# Design review: a minibinder for a Verrucomicrobiota protein

The target was a polymerase nucleotidyl transferase domain-containing protein from Verrucomicrobiota.

Target sequence: MNHATFSRKGGRARSLAKTIANRAKAVAYWEARRSGRATAARRRSPPPAPAVIGQLLADYCRRVGITRLELFGSTARGQAKAGSDVDLIATFRDNPGLRFFTMEDEMAAILGVPVHLLTRDAVDEMTNPYRRASILADAKEL

Starting binder: MKEEIKEIIDELEEIKVKLKEILRIFASIGEKLDKMAEKASKKKKEKIDFIFKELEKIGKKVYKAKEIVISIMEDLELML

Modelled complex:
Amino acid sequence: MNHATFSRKGGRARSLAKTIANRAKAVAYWEARRSGRATAARRRSPPPAPAVIGQLLADYCRRVGITRLELFGSTARGQAKAGSDVDLIATFRDNPGLRFFTMEDEMAAILGVPVHLLTRDAVDEMTNPYRRASILADAKEL
Amino acid sequence: MKEEIKEIIDELEEIKVKLKEILRIFASIGEKLDKMAEKASKKKKEKIDFIFKELEKIGKKVYKAKEIVISIMEDLELML
């Protein structure tokens, strides 16, 4: 089953009124996005404690071939708030191939909060050295 | 300036979402190729494996682009 939706989500003698209307639509779109983000953050639970995250994902990791799972970011630092992602680094037994790209969604369904999933290789290949150093300093094995 | 930074972050968030959608399509294609390979002759399995690896190269680039977008969003947030 296809999971993706490409949005989702585009004349002259264009009148001034039409130009103003187009700009108003664009502004309303961005304001709705910001409002939706704030509402979603208020409704979401904070991430589970690290030990609970490890327990909830243990069977999943075994099934998909993750041999090591590490936590980073605000959850690893004990600073997670409502709306925070759970930030994870996975080490795989074998190359997960294209299936890797849905694992964030699957983990998020298990944890009930958004997940940001990196491979160890992706961390090693990061071009922003400050981000890479921060991630490695936070990393805690689950 | 802070309002402009917030608008840029919102647009980068839209880009991140679109890149994630593209990655889900790569995974969907991978699932279909796996099913085709189960029923394919040895010769066709080799062609399917080649296509799979080429798609994986593209998917990794899209994934890296998404991570760079996230990195930029984080740097911009520090300017707030």

All structures and binding changes described here were computational predictions, not experimental observations.

## Lys18 to Asp and Phe26 to Leu

Lys18 to Asp with Phe26 to Leu, both in the binder's first helix, brought no predicted change from the baseline, at this point the starting design. Phe26 had rested against the target's Leu98 and Phe101, whereas the smaller leucine only grazed Leu98. Asp18 formed a new salt bridge with target Arg33 as the binder shifted, perhaps offsetting the lost packing. Neither mutation was kept.

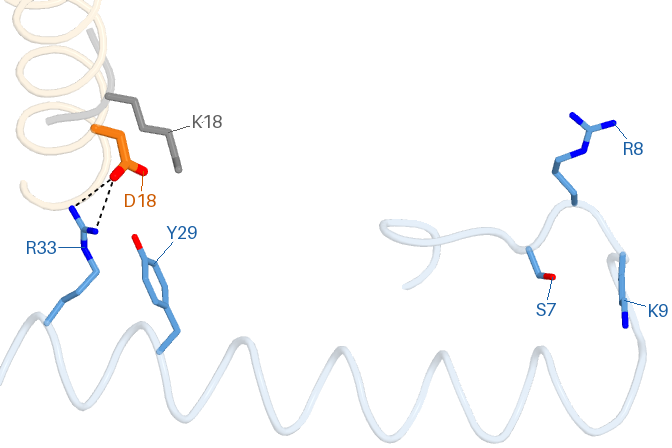
Lys18 to Asp near target Tyr29 and Arg33, with the old side chain gray, the new one orange and target residues blue. These views use one predicted model apiece and draw its polar contacts as dashes; some don't hold up in repeat predictions, and the text doesn't count them.

## Phe52 to Lys and Lys60 to Leu

Applied to the second helix, Phe52 to Lys and Lys60 to Leu were predicted to benefit binding. Position 52 gave up most of its contact with target Leu98, and Leu60, like the lysine before it, only brushed target Phe101. These contacts did not explain the gain, though the binder settled differently and its Lys64 gained a salt bridge with target Glu125. This variant became the baseline.

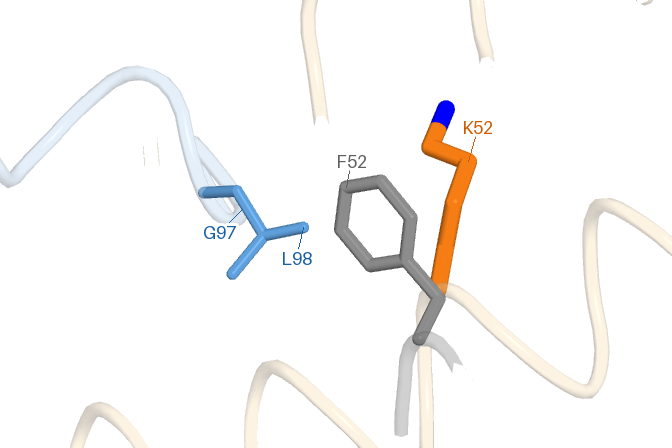
Phe52 to Lys beside target Gly97 and Leu98.

## Glu13 to Asp and Ala27 to Ile

The predicted outcome of Glu13 to Asp with Ala27 to Ile was a large loss of binding. In the first helix, Asp13 gained a salt bridge with target Arg37, and Ile27 extended alanine's contact with target Thr102 to Phe101. However, the binder moved, its Phe26 left Phe101, and its Glu56 and Tyr63 each lost a hydrogen bond. The branched isoleucine may have been too bulky here. The baseline stood.

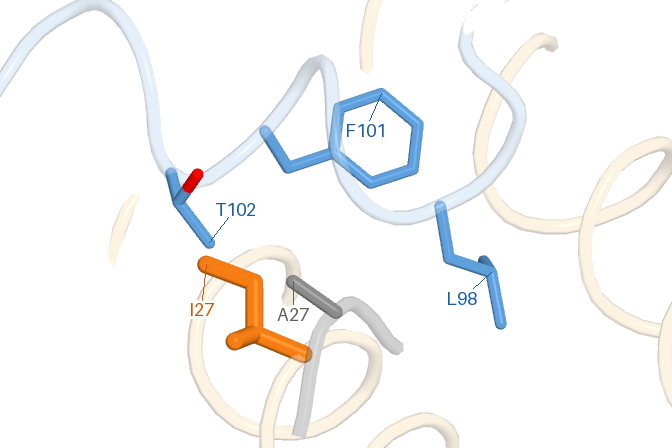
Ala27 to Ile among target Leu98, Phe101 and Thr102.

## Glu13 to Asp and Lys64 to Arg

Put simply, Glu13 to Asp with Lys64 to Arg left the modelled binder sticking about as tightly as before. Arg64 preserved lysine's salt bridge with target Glu125, and Asp13 found no lasting partner. Its apparent harmlessness here suggested that Ile27 had caused the previous loss. Neither mutation was adopted.

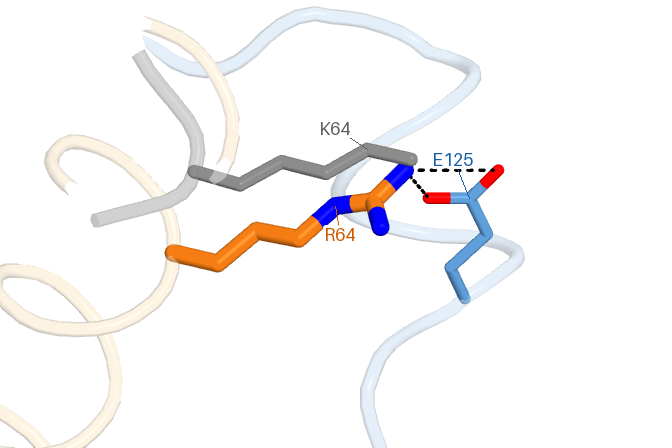
Lys64 to Arg opposite target Glu125.

## Lys20 to Gln and Ala27 to Ser

Lys20 to Gln with Ala27 to Ser was computed to be level with the baseline. Position 20 traded a salt bridge with target Glu104 for a hydrogen bond to the Phe101 backbone, while binder Lys66 took over Glu104. Ser27 stayed against target Thr102 and hydrogen-bonded to it and the Leu98 backbone, suggesting that a small polar group fitted. The variant was set aside.

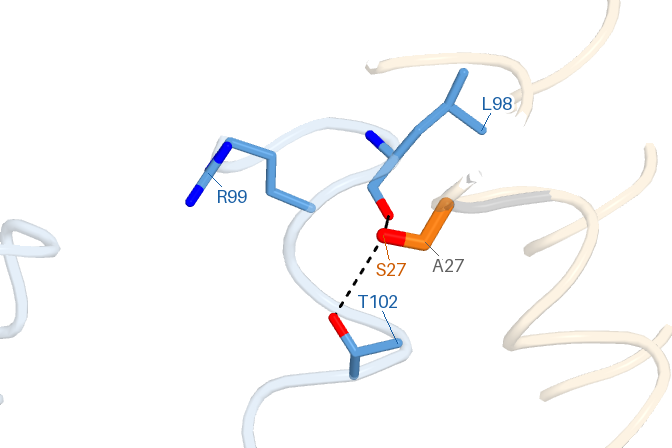
Ala27 to Ser near target Leu98, Arg99 and Thr102, with the old binder overlaid on the new pose.

## Gly59 to Phe and Ile70 to Asp

Gly59 to Phe and Ile70 to Asp, in the second helix, were predicted to be severely detrimental to binding. Gly59 had sat at the edge of target Phe101, and Ile70 against target His116. The variant could not be placed reliably, so its contacts were unknown. Crowding at 59 or a charge replacing nonpolar packing at 70 were both plausible causes. The baseline was retained.

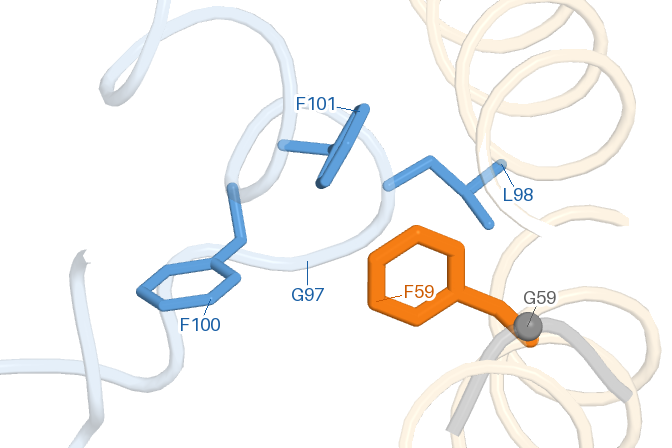
Gly59 to Phe near target Gly97, Leu98, Phe100 and Phe101.

## Gly30 to Arg and Asp75 to Arg

The modelled outcome of Gly30 to Arg with Asp75 to Arg was much weaker binding. Gly30, in the first helix, had just reached target Leu98. Arginine pressed against Leu98 and Arg99, and the repositioned binder lost the contact between its Phe26 and target Phe101. In the second helix, Arg75 lacked aspartate's hydrogen bond to target Asn128. Either mutation could have been responsible, and both were dropped.

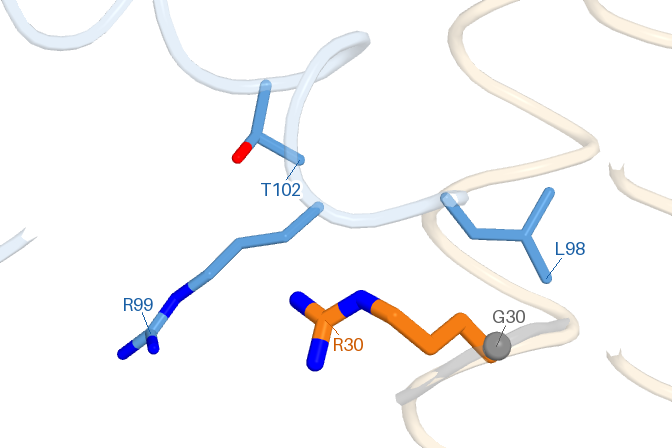
Gly30 to Arg near target Leu98, Arg99 and Thr102, with the old binder superimposed on the new pose.

## Glu13 to Ala and Leu23 to Tyr

With Glu13 to Ala and Leu23 to Tyr, the binder was expected to hold on much as before. Neither residue at 13 engaged the target. In the first helix, Tyr23 reached target Phe100 as well as leucine's partner, Phe101. Binder Tyr63, however, lost Phe101 and its hydrogen bond to the target's Leu117 backbone, so the larger ring may merely have redistributed contacts. The baseline was unchanged.

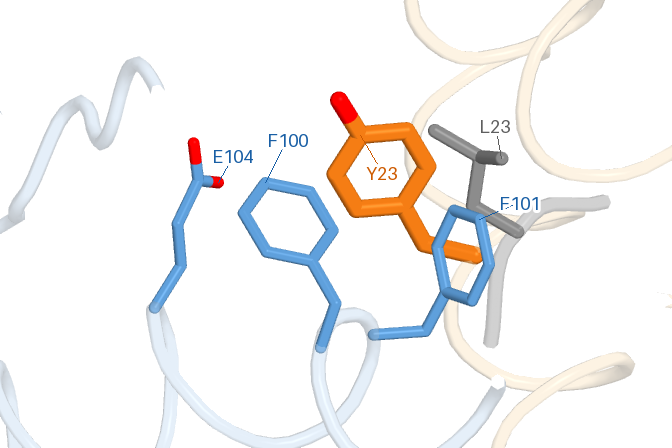
Leu23 to Tyr beside target Phe100, Phe101 and Glu104.

## Asp10 to Pro and Phe26 to Glu

Asp10 to Pro with Phe26 to Glu was a predicted regression from the baseline. Position 10 had no stable target contact before or after, but proline could have disturbed the first helix. Glu26 only skimmed target Leu98 and Phe101, which phenylalanine had covered. Since leucine had been tolerated at 26, a charge beside these nonpolar residues seemed a likelier problem than reduced size. The variant was discarded.

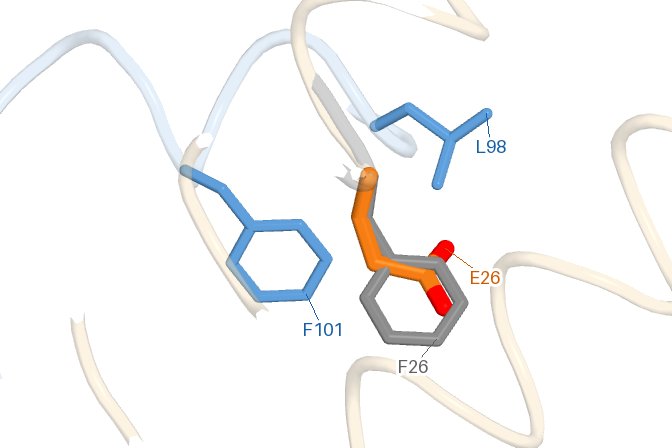
Phe26 to Glu by target Leu98 and Phe101, with the old binder overlaid on the new pose.

## Ala27 to Trp and Gly30 to Phe

Together, Ala27 to Trp and Gly30 to Phe were predicted to harm binding greatly. Trp27 spread from target Thr102 to Leu98 and Arg99, and Phe30 also leaned on Leu98. The binder shifted, its Phe26 and Leu55 both lost Leu98, and Phe26 lost target Phe101 too. Two large rings replacing small residues probably pried this region apart. Neither was kept.

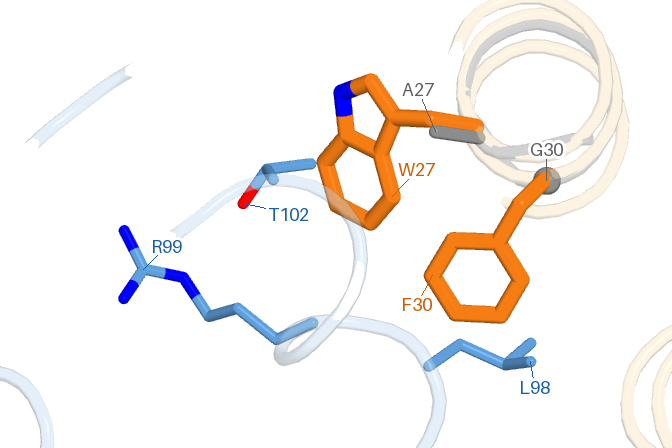
Ala27 to Trp and Gly30 to Phe near target Leu98, Arg99 and Thr102, with the old binder superimposed on the new pose.

## Gly30 to Gln and Tyr63 to Val

The computed result of Gly30 to Gln with Tyr63 to Val was a steep loss of binding. From the second helix, Tyr63 had contacted target Phe100, Phe101 and Ala122 and hydrogen-bonded to the backbone of Leu117 and Thr119. Valine, short and lacking a hydroxyl, retained only Phe101. Gln30 added contacts with target Leu98 and Arg99, but its bulk may have contributed to the loss. The baseline stayed.

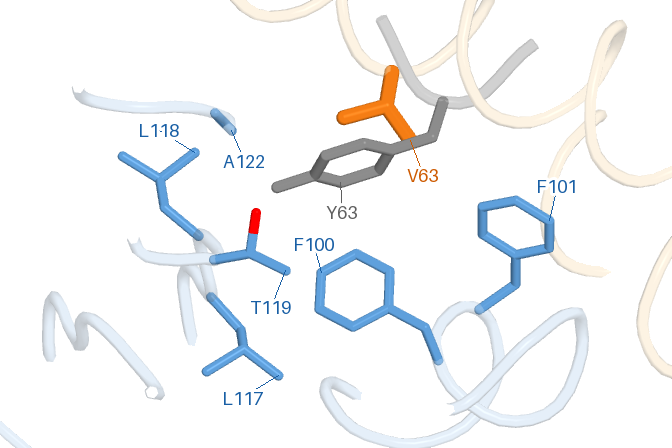
Tyr63 to Val among target Phe100, Phe101, Leu117, Thr119 and Ala122.

## Gly30 to Leu and Glu67 to Asp

In the model, Gly30 to Leu with Glu67 to Asp made the binder stick far less tightly. The shorter Asp67, in the second helix, kept target Leu118 and the Arg131 salt bridge but lost His116. Leu30 met target Leu98 and Arg99, while binder Phe26 came off Leu98 and Ala27 off Thr102. Charged, aromatic, polar and aliphatic replacements for Gly30 had all accompanied large losses, implicating size, although none was tested alone. The variant was rejected.

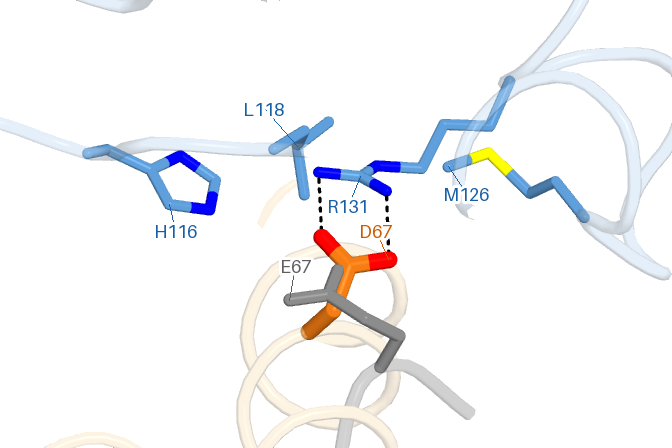
Glu67 to Asp near target His116, Leu118 and Arg131.

## Glu13 to Tyr and Lys66 to Arg

Glu13 to Tyr with Lys66 to Arg showed no predicted advance or setback. Tyr13 lay against target Trp30, where glutamate had made no lasting contact. Arg66, in the second helix, formed a salt bridge with target Glu104, whereas lysine had only grazed His116. The contacts did not explain why these additions gained nothing, and neither was carried forward.

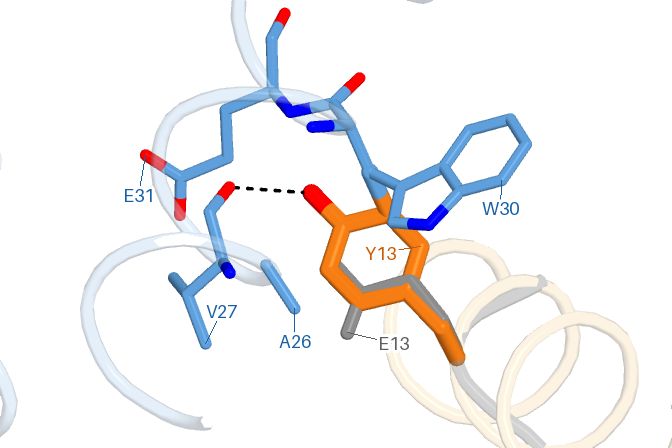
Glu13 to Tyr near target Val27 and Trp30, with the old binder overlaid on the new pose.

## Ser28 to Ala and Glu56 to Leu

Ser28 to Ala and Glu56 to Leu were predicted to benefit binding. In the second helix, Leu56 gave up glutamate's hydrogen bond to target Asn95, kept Gly97 and Leu98, and added Phe101. A nonpolar side chain plausibly suited this patch better. Position 28 had no steady target contact either way, though alanine may have stabilized the first helix. That helix also gained contacts with target Trp30 and Arg34. This variant became the baseline.

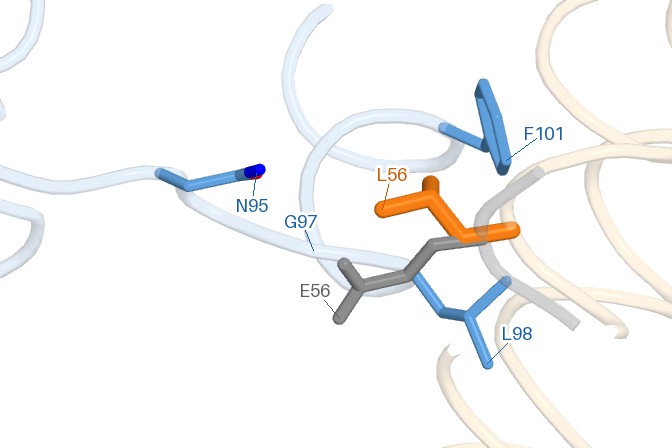
Glu56 to Leu among target Asn95, Gly97, Leu98 and Phe101.

## Leu23 to His and Leu60 to Ile

The predicted outcome of Leu23 to His with Leu60 to Ile was a large drop in binding. His23 still met target Phe101, but was more polar than the leucine or tyrosine tolerated there. Leu60 had come to rest against Phe101 in this baseline, and isoleucine scarcely reached it. Binder Tyr63 also left that ring, so poorer burial of Phe101 was a likely cause. Both mutations were dropped.

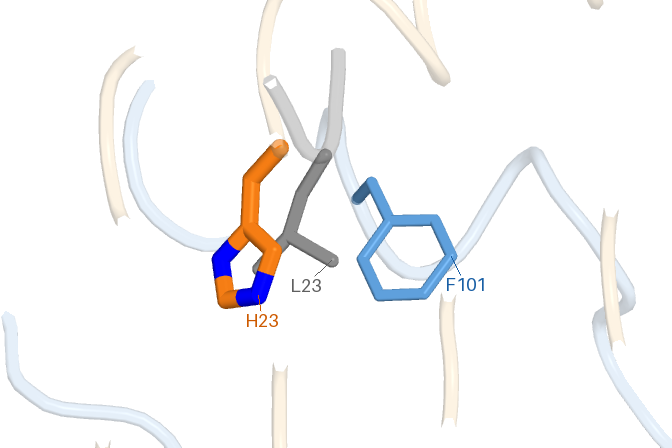
Leu23 to His against target Phe101.

## Lys6 to Glu and Lys66 to Arg

Put simply, Lys6 to Glu with Lys66 to Arg left predicted binding about where it was. Position 6, early in the first helix, exchanged a glancing contact with target Arg34 for one with Trp30. Arg66 again paired with target Glu104, while binder Asp10 lost its salt bridge to Arg34, and Glu11 and Glu14 left Trp30. Gains and losses may have cancelled, and the baseline stood.

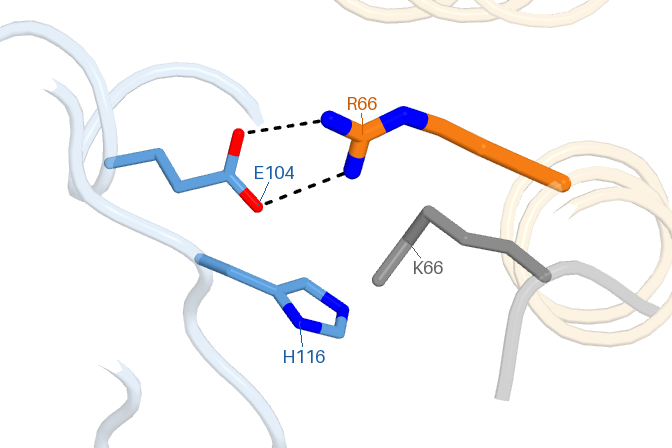
Lys66 to Arg near target Glu104 and His116.

## The final design

The best design carried Ser28 to Ala, Phe52 to Lys, Glu56 to Leu and Lys60 to Leu. It was predicted to bind far better than the start, with a confidently modelled interface.

Final binder: MKEEIKEIIDELEEIKVKLKEILRIFAAIGEKLDKMAEKASKKKKEKIDFIKKELLKIGLKVYKAKEIVISIMEDLELML

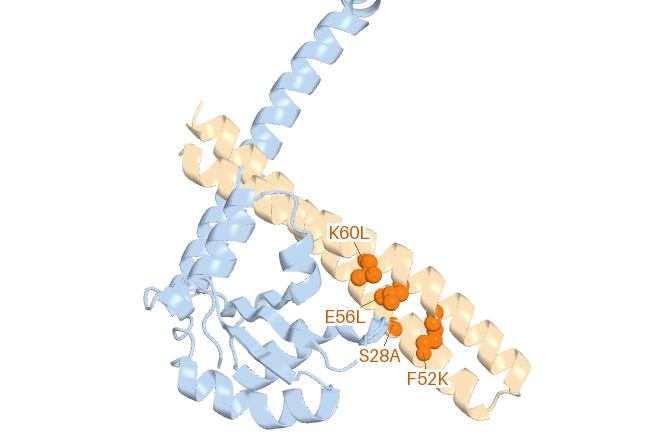
The final complex, with the target pale blue, the binder pale orange and side chains that differ from the start as orange spheres.

## What the predictions favored

The predictions favored nonpolar cover for target Leu98 and Phe101, supplied by binder Leu23, Phe26, Leu55, Leu56 and Leu60. Next to it, they favored small residues: alanine or serine at 27 and glycine at 30. In the second helix, the best design retained Tyr63 for both ring packing and backbone hydrogen bonding, Glu67 to span target His116 and Arg131, and Ile70 against His116.

Complementary charges surrounded this core. Binder Lys20, Arg24 and Lys64 paired with target Glu104, Asp105 and Glu125, while binder Asp10, Glu14 and Glu74 met target arginines. Extra peripheral contacts from positions 13, 18 or 66 brought no predicted gain.

The predictions argued against bulk at 27, 30 and possibly 59, histidine at 23, negative charge at 26 or 70, and shorter side chains at 63 or 67. Because mutations came in pairs, each of these preferences remained an inference.